Designing a nanobody against an acyl carrier protein

The target was an acyl carrier protein from Planctomycetota, possibly one domain of a longer chain, with this sequence: MEDNVSIKQRIRGYIKDNVLLGDGDIPDEDTSFTETGILDSTGFLGLITFVETEFGIEISDDELDPENLETLSKISAFIQRKLEEKETTRKAS

The site spanned helices and loops, where a hydrophobic patch lay among polar and acidic residues. The binder was a nanobody, which began as: QVQLVESGGGLVQAGGSLRLSCAASGFKLWLGEVHWYRQAPGKEREWVAAIEFFSGETHYADSVKGRFTISRDNAKNTVYLQMNSLKPEDTAVYYCNVELETKSGDPEDYWGQGTQVTVSA

In silico complex, binder last:
């Protein structure tokens, strides 16, 4: 299982390399992405696609809300919950 | 239930101000583009203003630029239309519309029931 620090660092790497292109600062982990201006909604959906691929999880459209995903801390906690759900479902089958 | 509810309409004298609200329940506006439209009796529905909720980017029809301001409140899941320097020609039913982006790329489209704005001379 990934821990929150490892998850956060992988997402920071994506943002640095694909959004900021090495120019600018990674937002504080508790700052809303809507407040930073580094992403628009299309760019944010790109981040969600990266997360699904990188961590092997599925994020449904009804899970795309700010309580789950608006900050780095929230995304990291959400991913961890999804990975725990995936492991529980796999063990039950 | 998915629902958009407009409020804040009413009767106001020319030159006055009103603030309309569009509140969403049952879904989040976060990845949505929110529009205000208006329709006066006997006329076609007219686009007024838009905001992309995520970024806060705004656009306005020429007829309202400088008088109307669209804004958002992420915590309240609500969009506002501040209408200043109102004119009798602003009299209409005002409708809120949301286009949500989805991962599939096919946006979902929702409409409110409208709120009446009447501007007297």
């Amino acid at each position: 299982m990934e821990d929150n620090v490892s998850i956060k660092q992988r997402i920071r790497g994506y943002i640095k390399d694909n959004v900021l292109l090495g120019d600018g600062d990674i937002p504080d982990e508790d700052t809303s992405f809507t407040e930073t201006g580094i992403l628009d909604s299309t760019g944010f959906l790109g981040l969600i696609t990266f997360v699904e691929t990188e961590f092997g999880i599925e994020i449904s459209d009804d899970e795309l809300d700010p309580e789950n995903l608006e900050t780095l801390s929230k995304i990291s906690a959400f991913i961890q919950r999804k990975l725990e759900e995936k492991e529980t479902t796999r063990k039950a089958s | 239930q998915v629902q958009l509810v407009e409020s804040g309409g009413g009767l106001v004298q020319a030159g006055g101000s009103l603030r309309l609200s569009c509140a969403a329940s049952g879904f989040k506006l976060w990845l949505g583009e929110v529009h205000w439209y208006r329709q006066a009796p006997g006329k076609e529905r007219e686009w007024v203003a838009a905001i992309e909720f995520f970024s806060g980017e705004t656009h306005y029809a020429d007829s309202v630029k400088g008088r109307f301001t669209i804004s958002r409140d992420n915590a309240k899941n609500t969009v506002y239309l501040q209408m200043n320097s109102l004119k009798p020609e602003d009299t209409a039913v005002y409708y809120c519309n949301v286009e949500l982006e989805t991962k599939s790329g096919d946006p979902e489209d929702y409409w409110g029931q409208g709120t009446q704005v009447t501007v007297s001379a």

All structures were computed rather than measured, and every verdict on binding was a prediction drawn from a modeled interface. Residues were numbered sequentially along each chain, without an antibody scheme. Each step mutated the best nanobody so far, called the parent sequence, which was replaced only when a variant ranked higher.

The first step, Trp30Tyr with Glu52Gln, ranked lower. In CDR1, Trp30 had rested against the target's Thr34, Phe44 and the stretch from Leu64 to Glu70, while the nanobody's Glu52, in CDR2, had hydrogen-bonded to target Ser41. The variant could not be placed reliably, leaving the cause open.

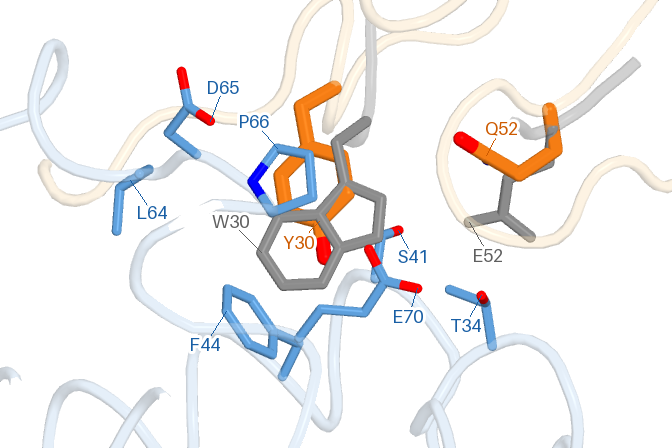
Trp30Tyr and Glu52Gln, with old side chains gray, new ones orange, and target residues including Ser41, Phe44 and Pro66 blue. The close-ups each come from a single predicted structure, whose polar contacts are dashed; the description keeps to bonds found in a majority of the models.

Lys28Tyr with Glu52Gln left predicted affinity about the same. In CDR1, Tyr28 kept lysine's contact with target Asp65 and added Pro66, while Gln52 only grazed target Ser41. Either the lost hydrogen bond mattered little or the mutations offset each other.

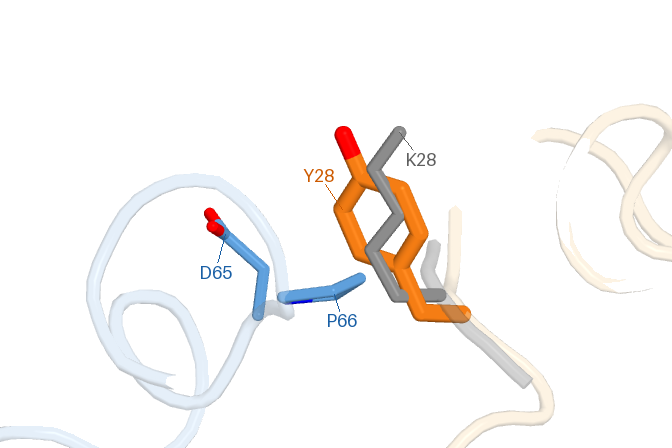
Lys28Tyr beside target Asp65 and Pro66.

With Leu31Val and Glu101Gly, predicted affinity decreased. Leu31 in CDR1 had touched the target's Ser41, Phe44, Leu45 and Leu64, and Glu101 in CDR3 had hydrogen-bonded to Ser41 and leaned on Leu45. Shorter side chains plausibly left this patch uncovered, though no dependable structure emerged.

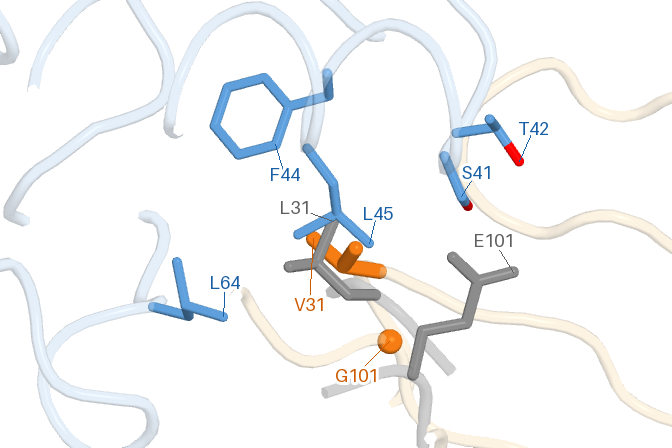
Leu31Val and Glu101Gly near target Ser41, Phe44 and Leu45.

Leu31Ile with Phe54Tyr was predicted to bind more weakly. Phe54 in CDR2 had nestled among the target's Thr34, Leu39, Asp40, Ser41 and Phe44. An added hydroxyl there, or different branching at 31, may have spoiled the fit, but the new arrangement was uncertain.

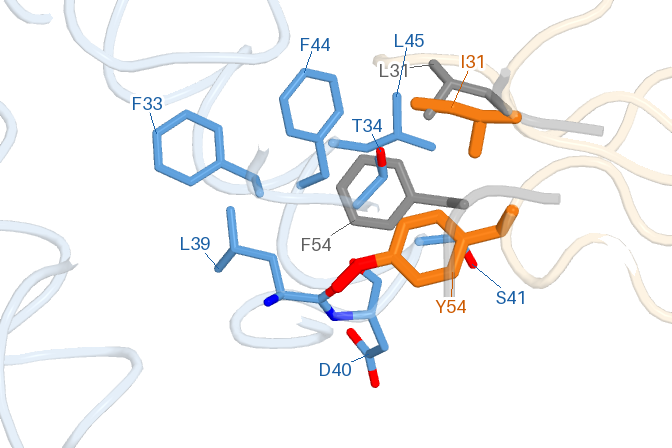
Leu31Ile and Phe54Tyr near target Thr34, Phe44 and Leu45.

Lys28Arg with Trp30Ile ranked far lower, and its placement was unresolved. Arginine preserved the positive charge that had faced target Asp65, so suspicion fell on losing tryptophan's broad ring, although this step did not separate the two.

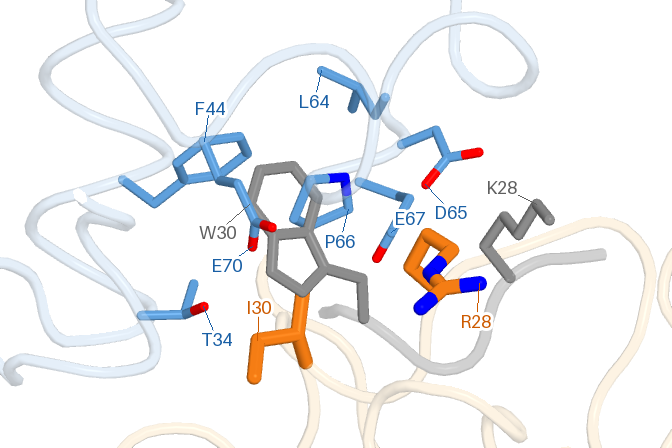
Lys28Arg and Trp30Ile near target Phe44, Asp65 and Pro66.

Leu31Asn with Glu101Asn sharply decreased predicted affinity. Both original residues had touched target Leu45, and short polar amides probably suited that greasy surface poorly. No trustworthy model was available to confirm it.

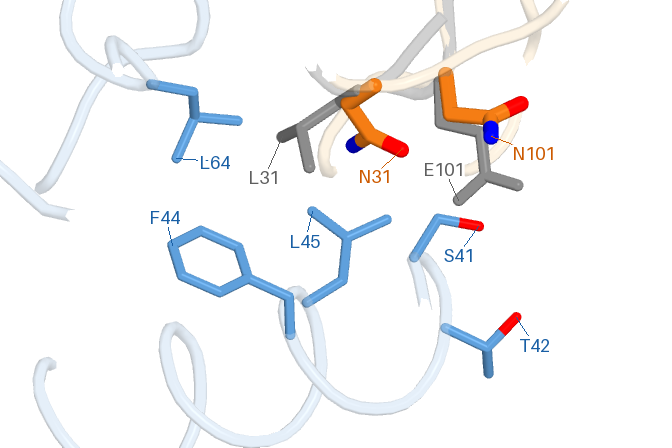
Leu31Asn and Glu101Asn near target Ser41, Leu45 and Leu64.

Ser55Leu with Glu101Leu ranked higher and became the parent sequence. In CDR2, Ser55 had made no lasting contact, whereas Leu55 reached the target's Thr34 and Asp40. Leu101 gave up the hydrogen bond but lay against target Ser41 and Leu45. Extra nonpolar packing and less negative charge near an acidic target could both have helped.

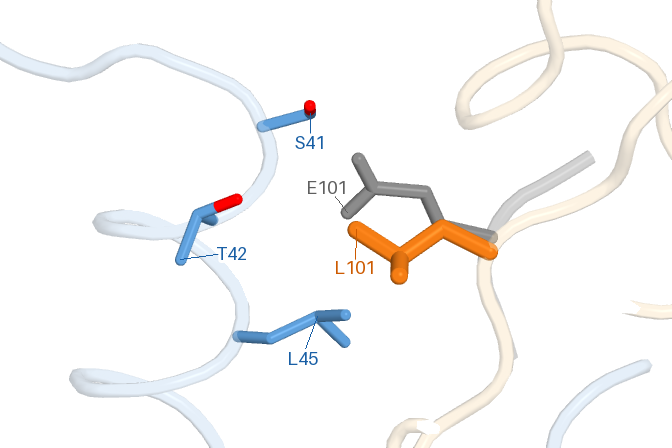
Glu101Leu beside target Ser41, Thr42 and Leu45.

Lys28Ile with Pro107Val ranked about level with the new parent. Ile28 still touched target Asp65 but lost the salt bridge lysine made in this parent, and position 107 in CDR3 stayed off the interface. Added contacts, from Trp30 to target Thr34 and from Phe54 to target Leu39, may have compensated.

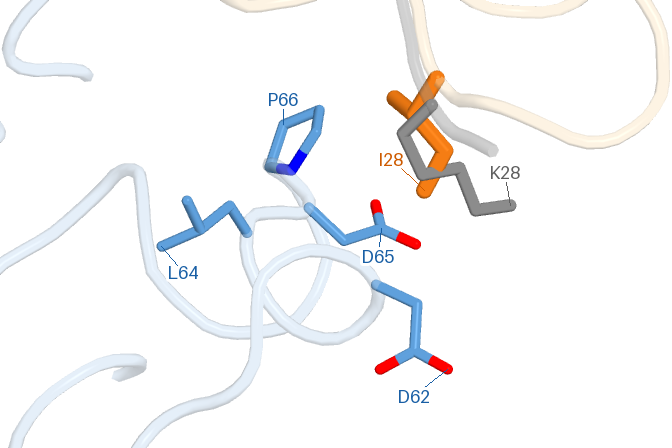
Lys28Ile beside target Asp62, Asp65 and Pro66.

Next came Trp30Phe with Leu55Gly, and predicted affinity decreased. Phenylalanine offered a smaller ring to the surface around target Pro66, and glycine had no side chain to replace leucine against target Thr34 and Asp40. Lost packing seemed likely, though the binding geometry was unsettled.

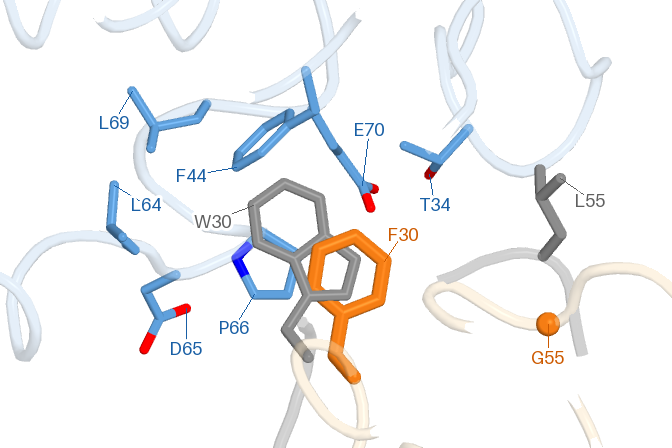
Trp30Phe and Leu55Gly near target Thr34, Phe44 and Pro66.

Phe54Leu with Leu55Met ranked lower. Leu54 retained the ring's target neighbors, Thr34, Asp40, Ser41 and Phe44, but Met55 lost target Asp40 and merely brushed Thr34 and Leu39. CDR2 apparently fitted less snugly, despite gains elsewhere such as Leu31 meeting target Phe44.

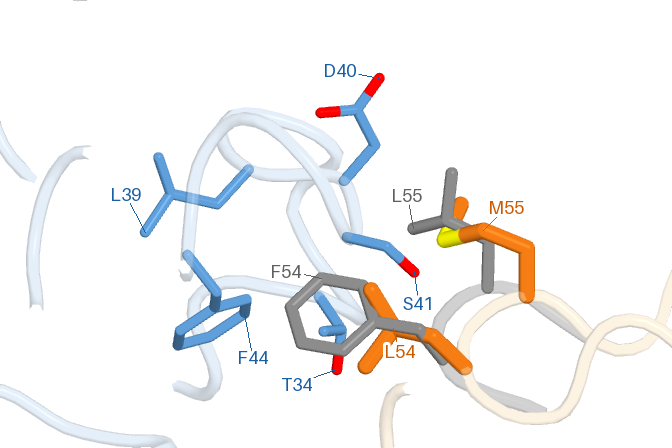
Phe54Leu and Leu55Met near target Thr34, Asp40 and Phe44.

Glu33Thr with Phe53Val was predicted to bind more tightly, and both were carried forward. Neither position, in CDR1 and CDR2 respectively, steadily touched the target before or after, so any effect was presumably indirect. Elsewhere, the nanobody's Lys28, Leu31 and Asn74 gained contacts with target Asp62, Phe44 and Pro66, respectively.

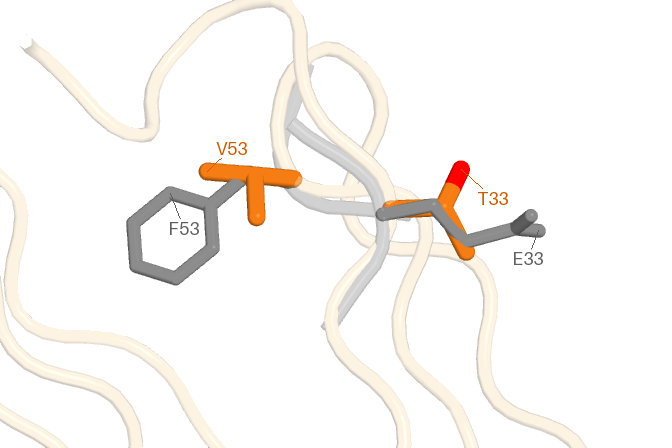
Glu33Thr and Phe53Val, with no target residue near enough to draw.

Phe54Glu with Leu101Ile ranked far lower and gave no reliable complex. Phe54 had lain against target Asp40 and Phe44, where a carboxylate risked both repulsion and burial. Isoleucine may also have disturbed leucine's fit against target Ser41, Thr42 and Leu45.

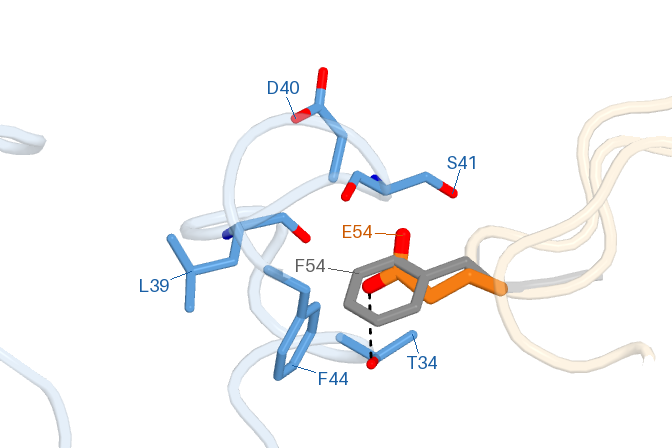
Phe54Glu beside target Thr34, Asp40 and Phe44.

After Trp30Ser with Phe54Tyr, predicted affinity decreased steeply. Ser30 hydrogen-bonded to the backbone of target Leu64 and touched Pro66, but lost Phe44, Asp65, Leu69 and Glu70. Tyr54 kept phenylalanine's contacts and added target Pro66, seemingly too little to make up for the missing indole.

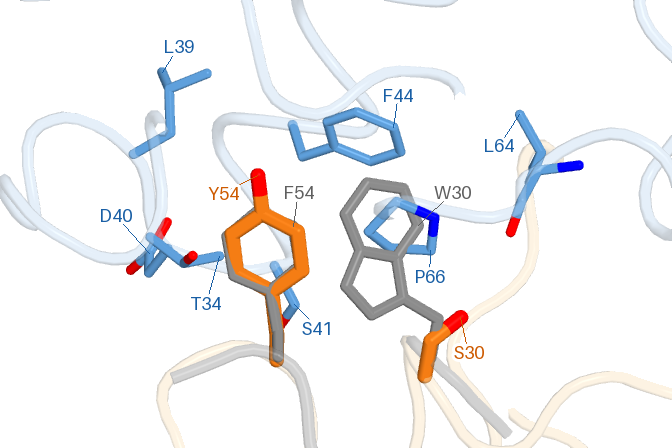
Trp30Ser and Phe54Tyr near target Phe44, Leu64 and Pro66.

Trp30Thr with Phe54Trp was predicted to bind far more weakly. Thr30 held only target Pro66, while Trp54 left target Thr34, reached Pro66 and hydrogen-bonded to the backbone of Leu39. A tryptophan in CDR2 did not appear to replace the one in CDR1.

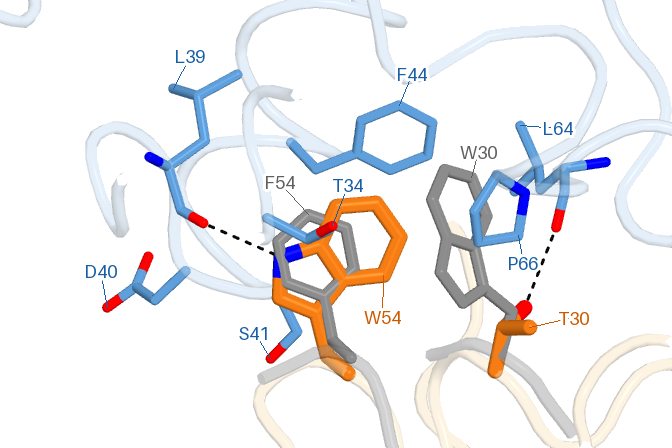
Trp30Thr and Phe54Trp near target Leu39, Phe44 and Pro66.

Lys28Arg with Asp106Thr made little difference to the ranking. Arginine preserved the salt bridge to target Asp65 and the contact with Asp62, adding Leu64, while position 106 in CDR3 remained unengaged. This tolerance suggested that Trp30Ile had driven the earlier drop.

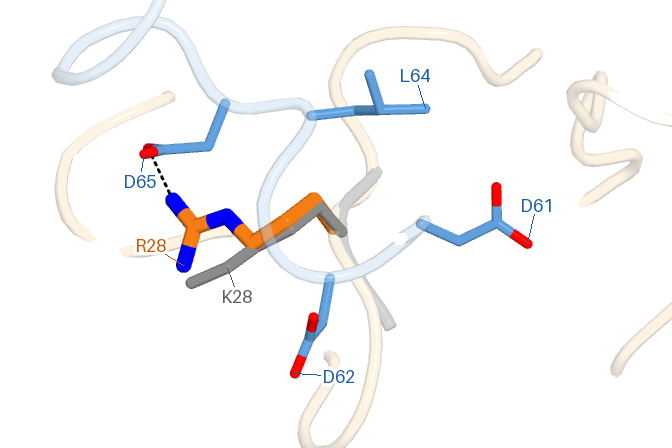
Lys28Arg beside target Asp62, Leu64 and Asp65.

Lys28Asn with Trp30Tyr ranked far lower. Asn28 lost the salt bridge and only skimmed the target around Asp65. Tyr30 kept target Phe44, Asp65 and Pro66 but missed Leu64, Leu69 and Glu70, so both mutations probably loosened CDR1's hold.

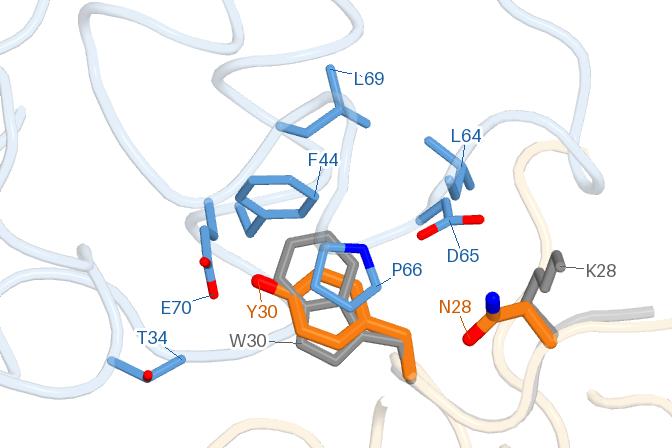
Lys28Asn and Trp30Tyr near target Asp65, Leu69 and Glu70.

Leu31Phe with Leu101Tyr brought a large decrease in predicted affinity. Phe31 met the same target residues as leucine, but Tyr101 lost target Ser41 and Thr42 and scarcely reached Leu45. The rings may have been too bulky to share that helix surface.

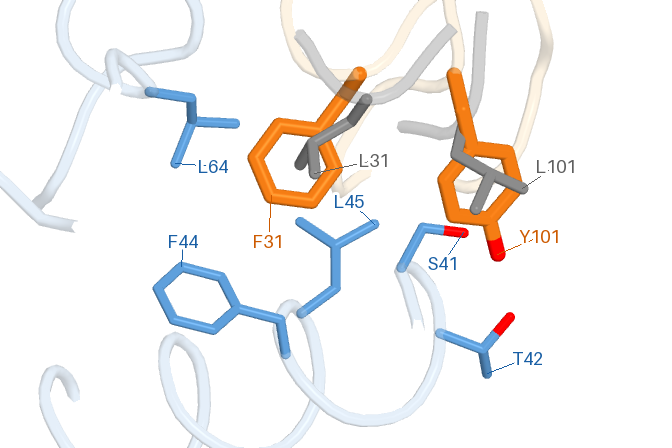
Leu31Phe and Leu101Tyr near target Ser41, Thr42 and Leu45.

With Lys28Phe and Asp109Asn, predicted affinity increased, and both joined the parent sequence. Phe28 traded the salt bridge for packing on target Leu64, Asp65 and Pro66. Trp30 gained target Thr34 and swapped packing on Leu64 for a hydrogen bond to its backbone, while Phe54 reached target Phe33. Position 109 in CDR3 made no steady contact, but removing its negative charge could also have contributed, especially as a ring at 28 had brought no gain in the earlier tyrosine pairing.

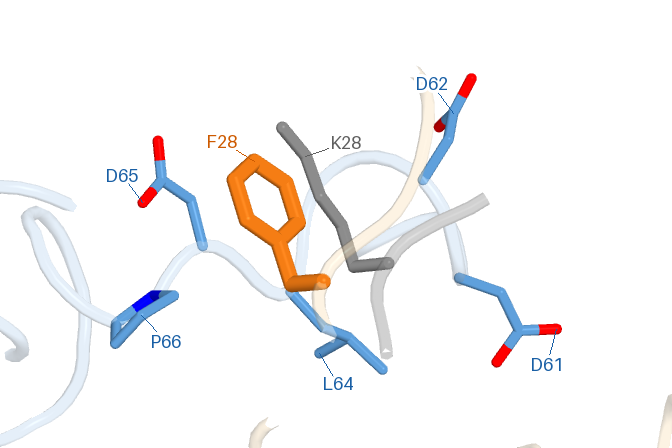
Lys28Phe beside target Leu64, Asp65 and Pro66.

Trp30Phe with Leu31Phe was predicted to bind much more weakly. Lacking the indole nitrogen, Phe30 lost the hydrogen bond and retained only target Thr34 and Pro66, while Phe31 lost target Ser41. Aromatic character alone seemed insufficient.

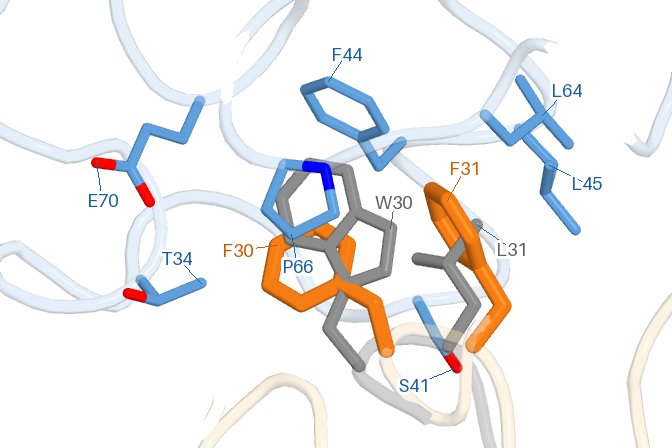
Trp30Phe and Leu31Phe near target Phe44, Leu64 and Pro66.

The best design overall carried Lys28Phe, Glu33Thr, Phe53Val, Ser55Leu, Glu101Leu and Asp109Asn. It ranked far higher than the start, with a confidently modeled interface, and its sequence was: QVQLVESGGGLVQAGGSLRLSCAASGFFLWLGTVHWYRQAPGKEREWVAAIEVFLGETHYADSVKGRFTISRDNAKNTVYLQMNSLKPEDTAVYYCNVELLTKSGDPENYWGQGTQVTVSA

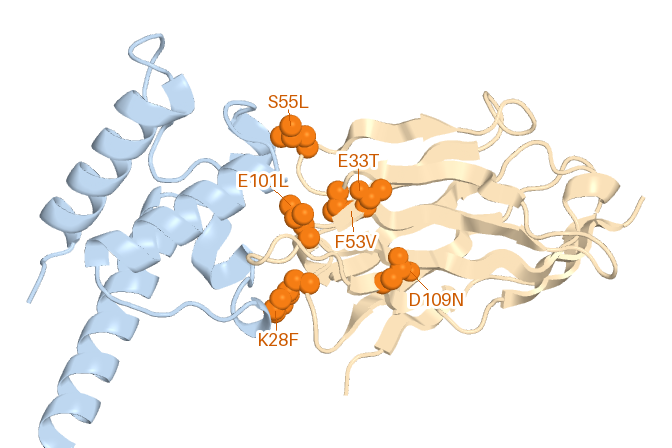
The final complex, with the target pale blue, the nanobody pale orange and the mutated side chains as orange spheres.

Taken together, the predictions favored a binder that covered the target's Phe44, Leu45, Leu64 and Pro66 with well-fitted hydrophobic side chains. That meant tryptophan at 30, leucine at 31 and phenylalanine at 54, since every step replacing any of them ranked lower, although mutations always came in pairs. Leucines at 55 and 101 extended the packing, and position 28 accepted several large side chains, with phenylalanine in the best design. In CDR3, Thr102 touched target Asp61, and Lys103 supplied a salt bridge to target Glu52 and hydrogen bonds to Ile59 and Asp61, though neither was varied.

Each improvement also removed an acidic residue, which plausibly suited this acidic target but was no guarantee of a gain. The predictions disfavored designs with a smaller side chain at 30, short or polar ones at 31 and 101, bulky rings at those two positions, or a negative charge at 54.